Designing a nanobody against a Sphingomonas PRC-barrel protein

The surface this nanobody covers is built mostly from beta strands, where hydrophobic side chains lie beside positively charged ones. It belongs to a PRC-barrel domain-containing protein from Sphingomonas. Every structure and every verdict on binding here comes from computation, not from experiment.

Target sequence: MSFRTVMLLAAAATLSPSLGQAQETTSPTPAAVPKKGFALKDRDGKKIGTVDMVSASGVVTFIRDMRIYRVPLATVSTNGRTSTTSLSWAEIRN

Starting nanobody: EVQLQASGGGFVQPGGSLRLSCAASGATSSNAAMGWFRQAPGKEREFVSAIEVGGDNTHYYADSVKGRFTISRDNSKNTVYLQMNSLRAEDTATYYCAWLQDDGGVFVPRYWGQGTQVTVSS

This is the structural model for those sequences.
């Protein structure tokens, strides 16, 4: 089983075909984005910090232990006031 | 291999202002940040502010200084400035300039300048 087959099925499942016409298939609802002050969790659900900001270059930052951590925005999903990265703390801290 | 020279500290009354500067020299690179940390007697060194030396010059602030401190970088120099306004007694500390090196997506303070004393007292 190839990774590409699973990805194609997932992409098809995210479409909203309620209109049934050849229109832009983008959702009218803005994607939830990380914002300053949101809790940031790793993929294991461990809170690793508090979102400091989302940079124009597409990273989410948090500051702890005298270090500035940067995780790719593409790895981060947000629900309510909680953001979760698909990375583990071990991967992020090196 | 990066040398940092900080200056601009001094004595100021509460509500006053100071401007710190820090010049970097040596084996610098654009994939880095320059920043300010501070240490009061008997306390651990803490992050104050940083600015990336490349790209968009993204800047960072500790929550305790947001809205009062402004970090900036000279267009033509490896020099950063920290404008400190509305100073309070709790801002009294030795301020250290640091070069933060990118290590796997983390800016880690690797080179330190000498401290410059900031004293806020009436």
């Amino acid at each position: 089983m190839s990774f590409r087959t699973v990805m194609l099925l997932a992409a098809a499942a995210t479409l909203s075909p309620s209109l049934g016409q050849a229109q832009e298939t983008t959702s009218p609802t803005p994607a939830a984005v990380p914002k300053k002050g949101f809790a940031l969790k790793d993929r294991d659900g461990k809170k690793i910090g508090t979102v400091d900001m989302v940079s124009a270059s597409g990273v989410v930052t948090f500051i702890r232990d005298m270090r500035i951590y940067r995780v790719p925005l593409a790895t981060v999903s947000t629900n309510g006031r909680t953001s979760t990265t698909s990375l583990s703390w071990a991967e992020i801290r090196n | 291999e990066v040398q940092l020279q900080a200056s601009g500290g001094g004595f100021v009354q509460p509500g006053g202002s100071l401007r710190l500067s820090c010049a970097a020299s040596g084996a610098t690179s654009s994939n880095a940040a320059m920043g300010w940390f501070r240490q009061a007697p008997g306390k651990e060194r803490e992050f104050v502010s940083a600015i990336e030396v490349g790209g968009d010059n993204t800047h960072y602030y500790a929550d305790s200084v947001k809205g009062r401190f402004t970090i900036s970088r000279d267009n033509s120099k490896n020099t950063v400035y920290l404008q400190m306004n509305s100073l309070r007694a709790e801002d009294t500390a030795t301020y250290y300039c640091a070069w933060l090196q990118d290590d796997g997506g983390v800016f880690v303070p690797r080179y330190w300048g000498q401290g410059t004393q900031v004293t806020v007292s009436s």

At the start, the binder's CDR3 loop pairs with a target strand, forming backbone hydrogen bonds from Gly105 to target Arg70 and from Phe107 to target Ile68. The binder's framework covers target Ile63, Met66 and Ile68. Each candidate is made from the working design, the best so far, and compared with it.

What does A50V do in CDR2? Predicted affinity stays about the same, so alanine remains. Valine rests against target Ile68, which alanine only grazes, but binder Lys66 loses its packing with target Lys36.

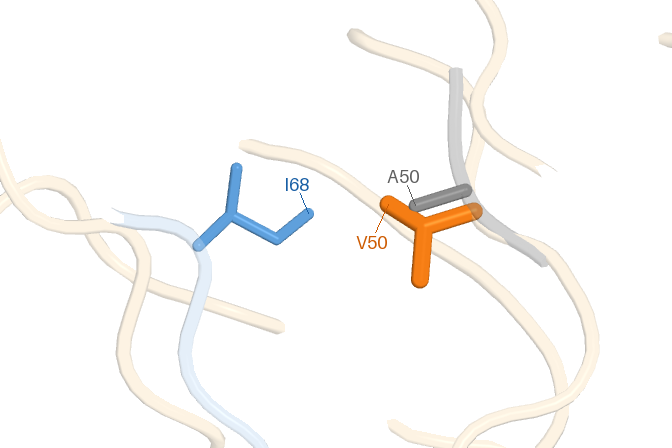
A50V beside target Ile68, with the old side chain gray, the new one orange and the target blue. In every panel, a dashed line is a polar contact in that particular model; some don't hold up in repeat predictions, and the text doesn't count them.

How does P109R fare in CDR3? It is strongly disfavored by the calculation. Proline only brushes target Met66 and Arg67, yet with arginine the binder cannot be placed reliably. Proline's rigid ring may help shape the loop.

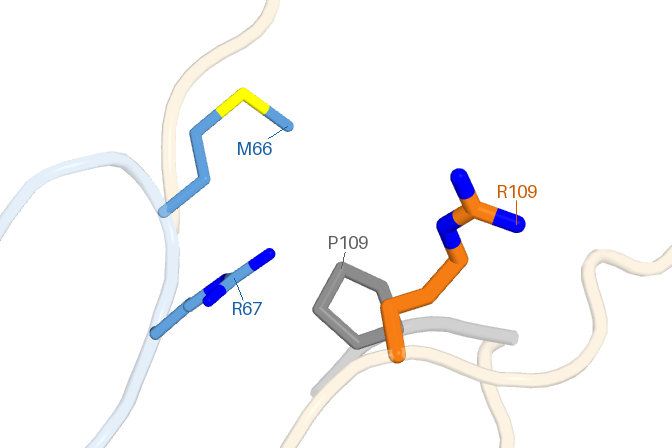
P109R with target Met66 and Arg67.

What if G105D and V106E put two acids into CDR3? Predicted affinity falls sharply. Gly105 had hydrogen-bonded to target Arg70, and Val106 had lain against target Arg67 and Tyr69, but now no dependable complex emerges. Nearby arginines do not guarantee a welcome for acids, though either change could be responsible.

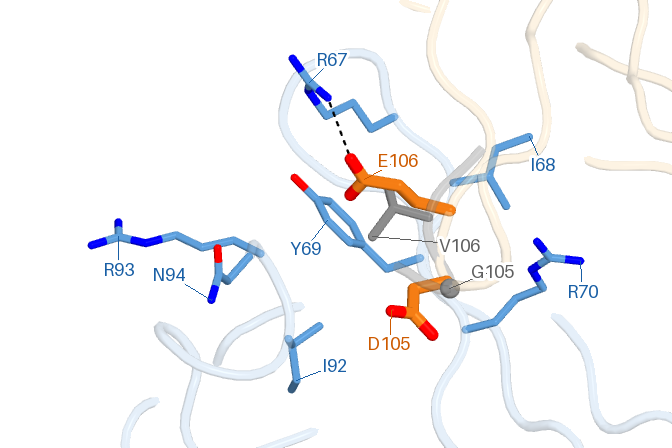
G105D and V106E along target Arg67, Ile68, Tyr69 and Arg70.

Does G104S in CDR3 make a difference? The calculation finds little, and glycine stays. Both residues just skim target Asn94. Binder Tyr60 and Lys66 lose their packing on target Ile63 and Lys36, respectively, at no evident cost.

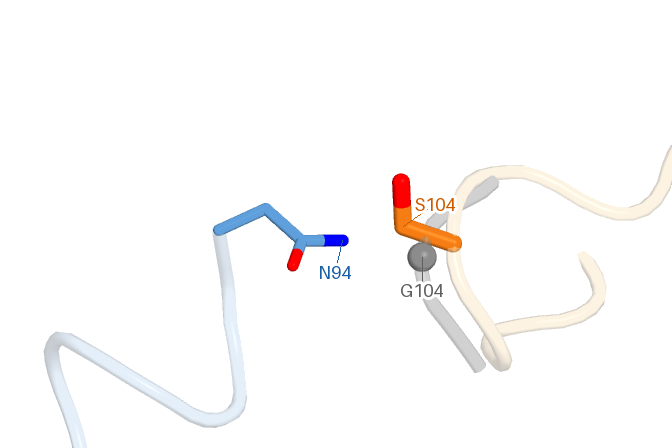
G104S near target Asn94.

What comes of D56P in CDR2? It is predicted to improve binding and enters the working design. Neither residue holds a steady contact with the target, and the same packing is lost as with G104S, so contacts do not explain the gain. Proline might stiffen the loop.

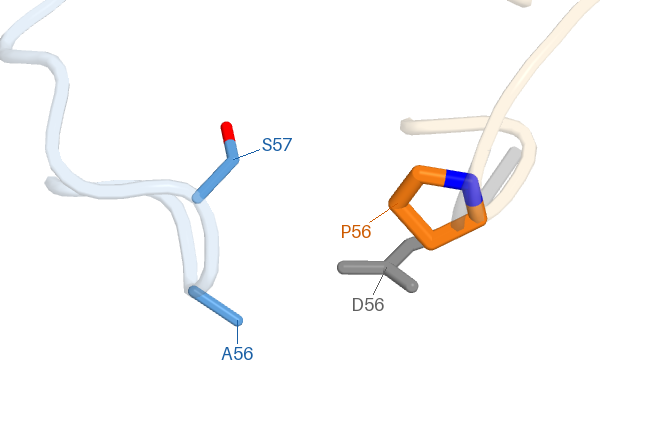
D56P with target Ala56 and Ser57.

How does CDR2 take E52Y? The change is expected to hurt badly. Glutamate lies at the fringe of target Arg70, whereas tyrosine leaves the binding arrangement uncertain. Lost charge attraction, added bulk or both may be the cause.

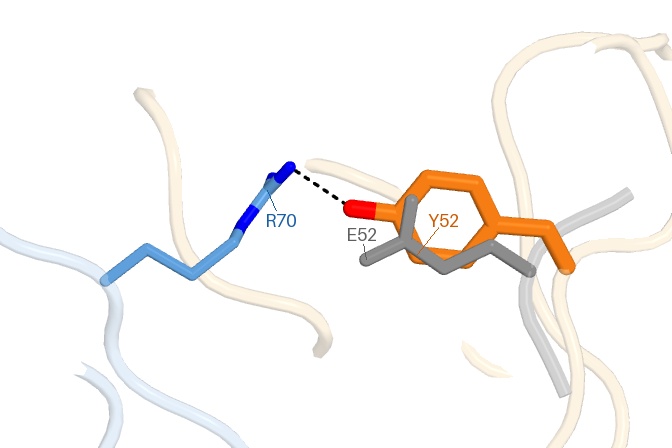
E52Y beside target Arg70.

What happens when CDR3 receives F107D and P109Q together? Predicted affinity drops steeply. Phe107 had pressed against target Ile68 and Arg70, with Pro109 lightly touching target Met66 and Arg67, and the candidate has no trustworthy placement. An aromatic ring and a backbone constraint vanish at once, so their effects cannot be separated.

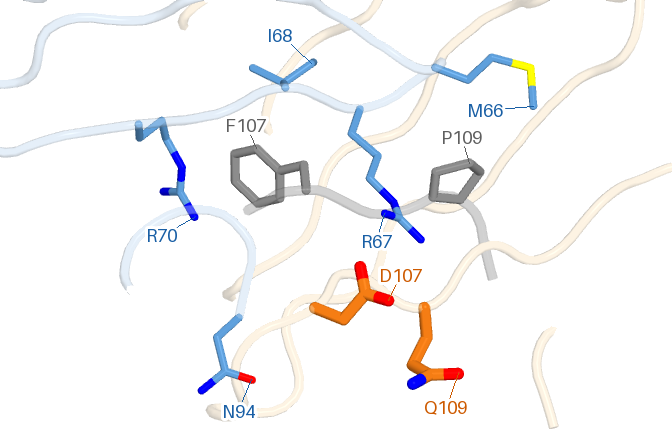
F107D and P109Q laid onto the earlier design's pose, with target Met66, Arg67, Ile68 and Arg70.

And P109I on its own? It is predicted to impair binding severely. Proline's light contacts with target Met66 and Arg67 again give way to an unreliable complex. Since a hydrophobic residue fares as poorly as a charged one, proline's backbone geometry is probably what matters.

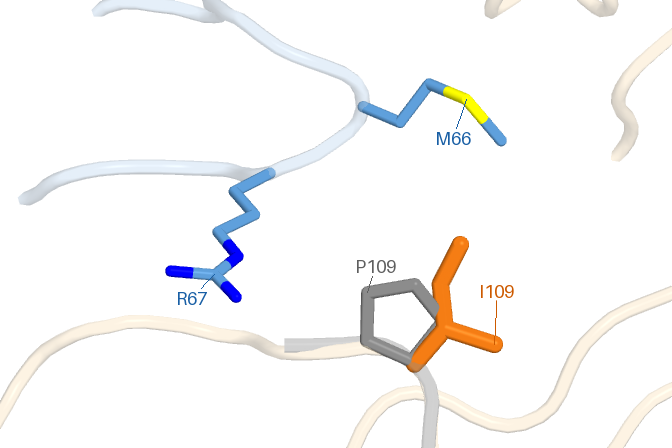
P109I with target Met66 and Arg67.

What about pairing E52Y with F107W? The calculation heavily disfavors the pair. No convincing structure shows whether tryptophan could inherit phenylalanine's contacts with target Ile68 and Arg70. E52Y alone is already very costly, so this says little about tryptophan.

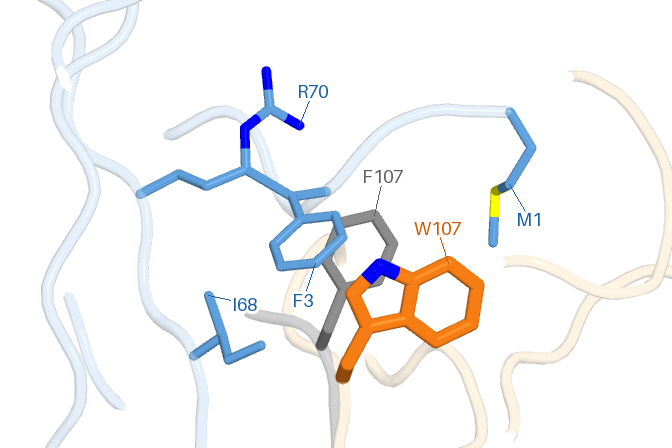
F107W with target Met1, Phe3, Ile68 and Arg70.

Where do D103R and F107Y in CDR3 lead? Predicted affinity rises, and both are carried forward. Tyr107 keeps the backbone bond to target Ile68 and the packing on Ile68 and Arg70, and adds a hydrogen bond to Arg70. Arg103, like the aspartate before it, hardly reaches target Asn94. Tyrosine's hydroxyl is a plausible source of the gain, but neither change is tested alone.

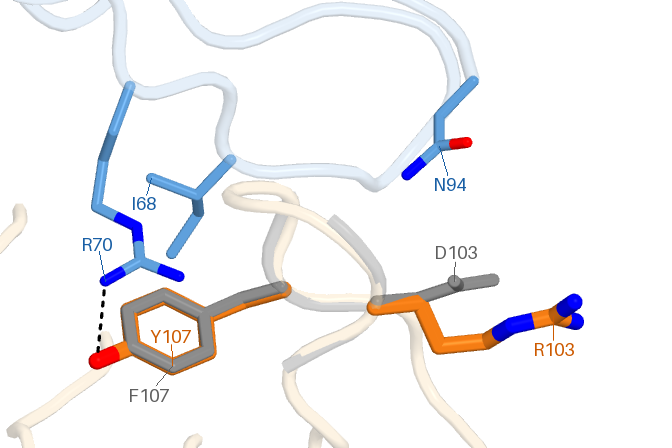
D103R and F107Y with target Ile68, Arg70 and Asn94.

What follows from Y107R? A large fall in predicted affinity. Arginine keeps the contacts with target Ile68, but replaces the packing and hydrogen bond on target Arg70 with a nearby like charge. Binder Asp102 also loses its salt bridge to Arg70, and Gly105 its backbone pairing, suggesting that repulsion unsettles the loop.

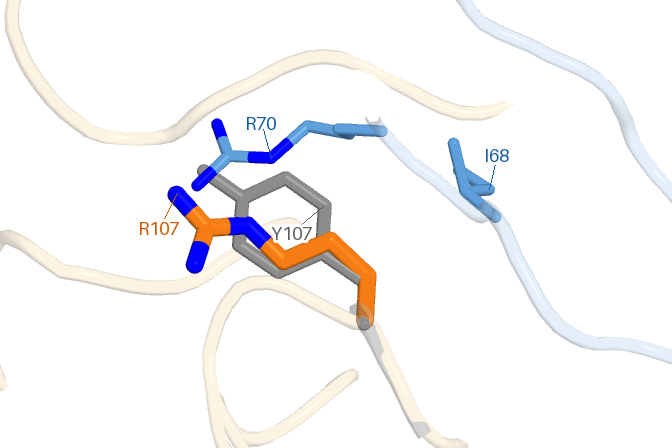
Y107R with target Ile68 and Arg70.

How does G105Y, a large ring in place of glycine, turn out? It is favored by the calculation and joins the working design. Tyr105 preserves the backbone pairing with target Arg70 and reaches target Pro72, Leu87, Glu91 and Ile92. Covering this largely hydrophobic patch probably supplies the gain. Elsewhere, binder Gly104 gains a backbone hydrogen bond to Arg70, while binder Asp63 nears the like charge of target Asp52.

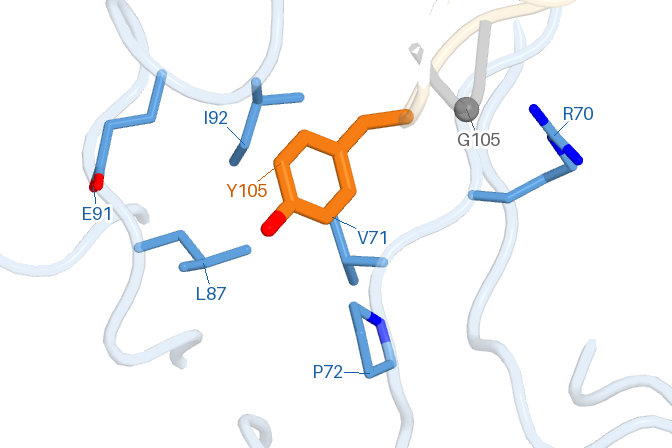
G105Y with target Arg70, Pro72, Leu87, Glu91 and Ile92.

What is the effect of A50I with Y105F? The combination is expected to hurt greatly. Phe105 retains tyrosine's contacts, while Ile50 settles against target Ile68 and binder Leu100 loses its hold there. Crowding around Ile68 could be responsible, but so could the missing hydroxyl.

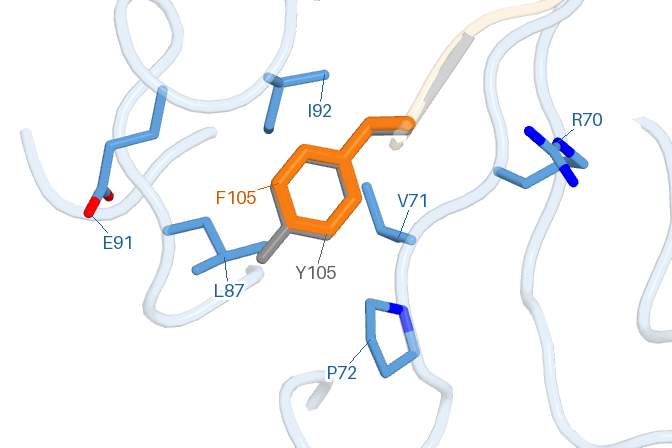
Y105F with target Arg70, Pro72, Leu87, Glu91 and Ile92.

Does D102Y in CDR3 shift the balance? Predicted affinity is essentially level, so aspartate stays. Tyrosine exchanges the salt bridge with target Arg70 for packing and a hydrogen bond. Binder Glu52 now forms a salt bridge to Arg70 and Tyr60 a hydrogen bond, while Gly104 and Tyr107 lose their bonds to it and Leu100 leaves target Ile68. Gains and losses appear to cancel.

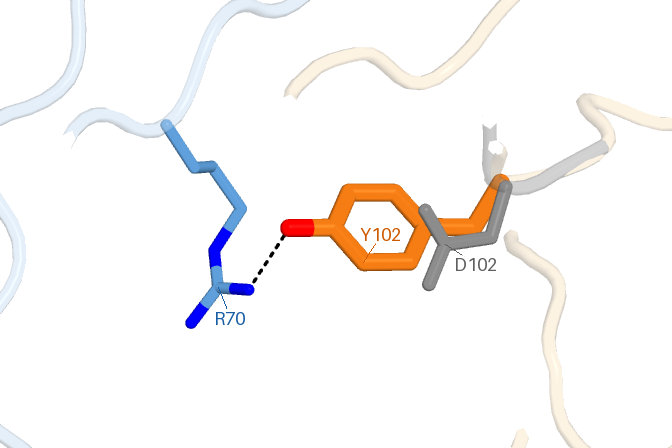
D102Y beside target Arg70.

How does Y105K compare? It is predicted to impair binding. Lysine maintains the backbone bond to target Arg70 and packing on target Leu87, but gives up Pro72, Glu91 and Ile92. A slender chain seems to cover this patch less well than a ring.

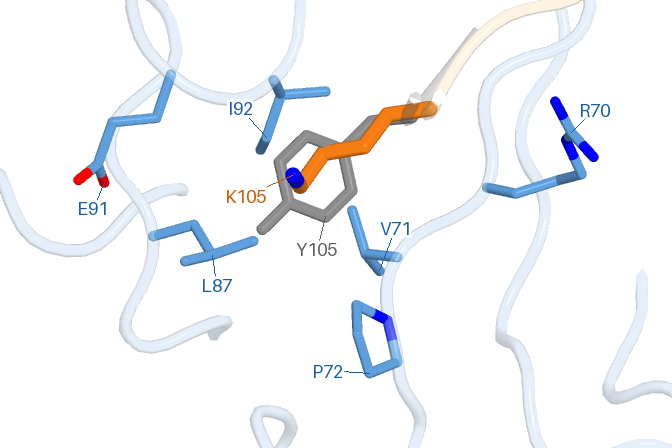
Y105K with target Arg70, Pro72, Leu87, Glu91 and Ile92.

And Y105R? This too is disfavored by the calculation. Arginine keeps only the contacts that lysine does. Both candidates separate binder Asp63 from target Asp52, which apparently does not make up for the lost packing.

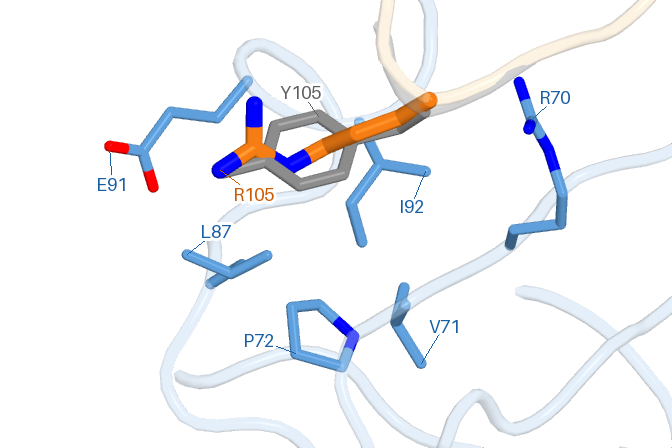
Y105R with target Arg70, Pro72, Leu87, Glu91 and Ile92.

What does G104L bring? It is expected neither to help nor to hurt, and is not kept. The hydrogen bond to target Arg70 comes from the backbone and survives, while leucine's side chain adds no contact.

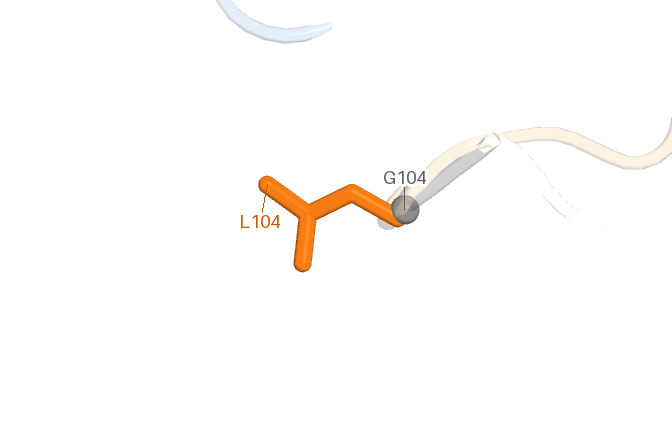
G104L, with no target residue close enough to be drawn.

What happens with E52M in CDR2? Predicted affinity falls. Glutamate's faint contact with target Arg70 disappears, and methionine finds no lasting partner. Together with E52Y, this suggests that a negative charge is useful here even without a steady salt bridge.

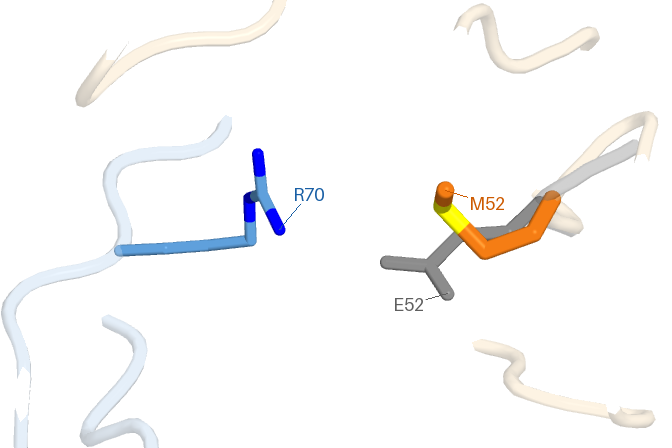
E52M beside target Arg70.

The best design overall is the candidate that adds G105Y to D56P, D103R and F107Y. The calculation favors it by a wide margin over the start, and its interface is predicted with confidence.

Final nanobody: EVQLQASGGGFVQPGGSLRLSCAASGATSSNAAMGWFRQAPGKEREFVSAIEVGGPNTHYYADSVKGRFTISRDNSKNTVYLQMNSLRAEDTATYYCAWLQDRGYVYVPRYWGQGTQVTVSS

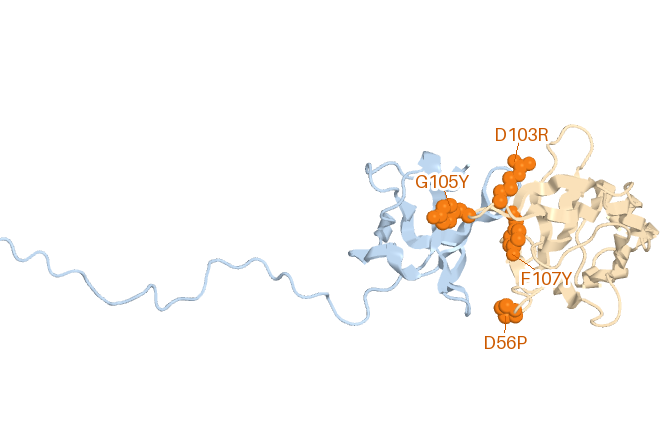
The whole final complex, with the target pale blue, the binder pale orange and the side chains that differ from the start as orange spheres.

The predictions favor a binder whose CDR3 pairs backbone to backbone with target Ile68 and Arg70 and carries two tyrosines, one at 107 against those same residues and one at 105 over target Pro72, Leu87, Glu91 and Ile92. Target Arg70 also takes a polar partner at binder position 102, where aspartate and tyrosine do about equally well. In the modelled framework, Phe37 and Arg45 cover target Met66 while Phe47 and Tyr60 meet target Ile68, though no candidate tests these positions.

The predictions also favor proline at binder positions 56 and 109 and glutamate at 52, despite their sparse or absent contacts. Position 50 accepts alanine or valine, and 104 tolerates serine or leucine. The calculation argues against positive charge at 105 or 107, paired acids at 105 and 106, isoleucine at 50 combined with phenylalanine at 105, and large neutral side chains at 52.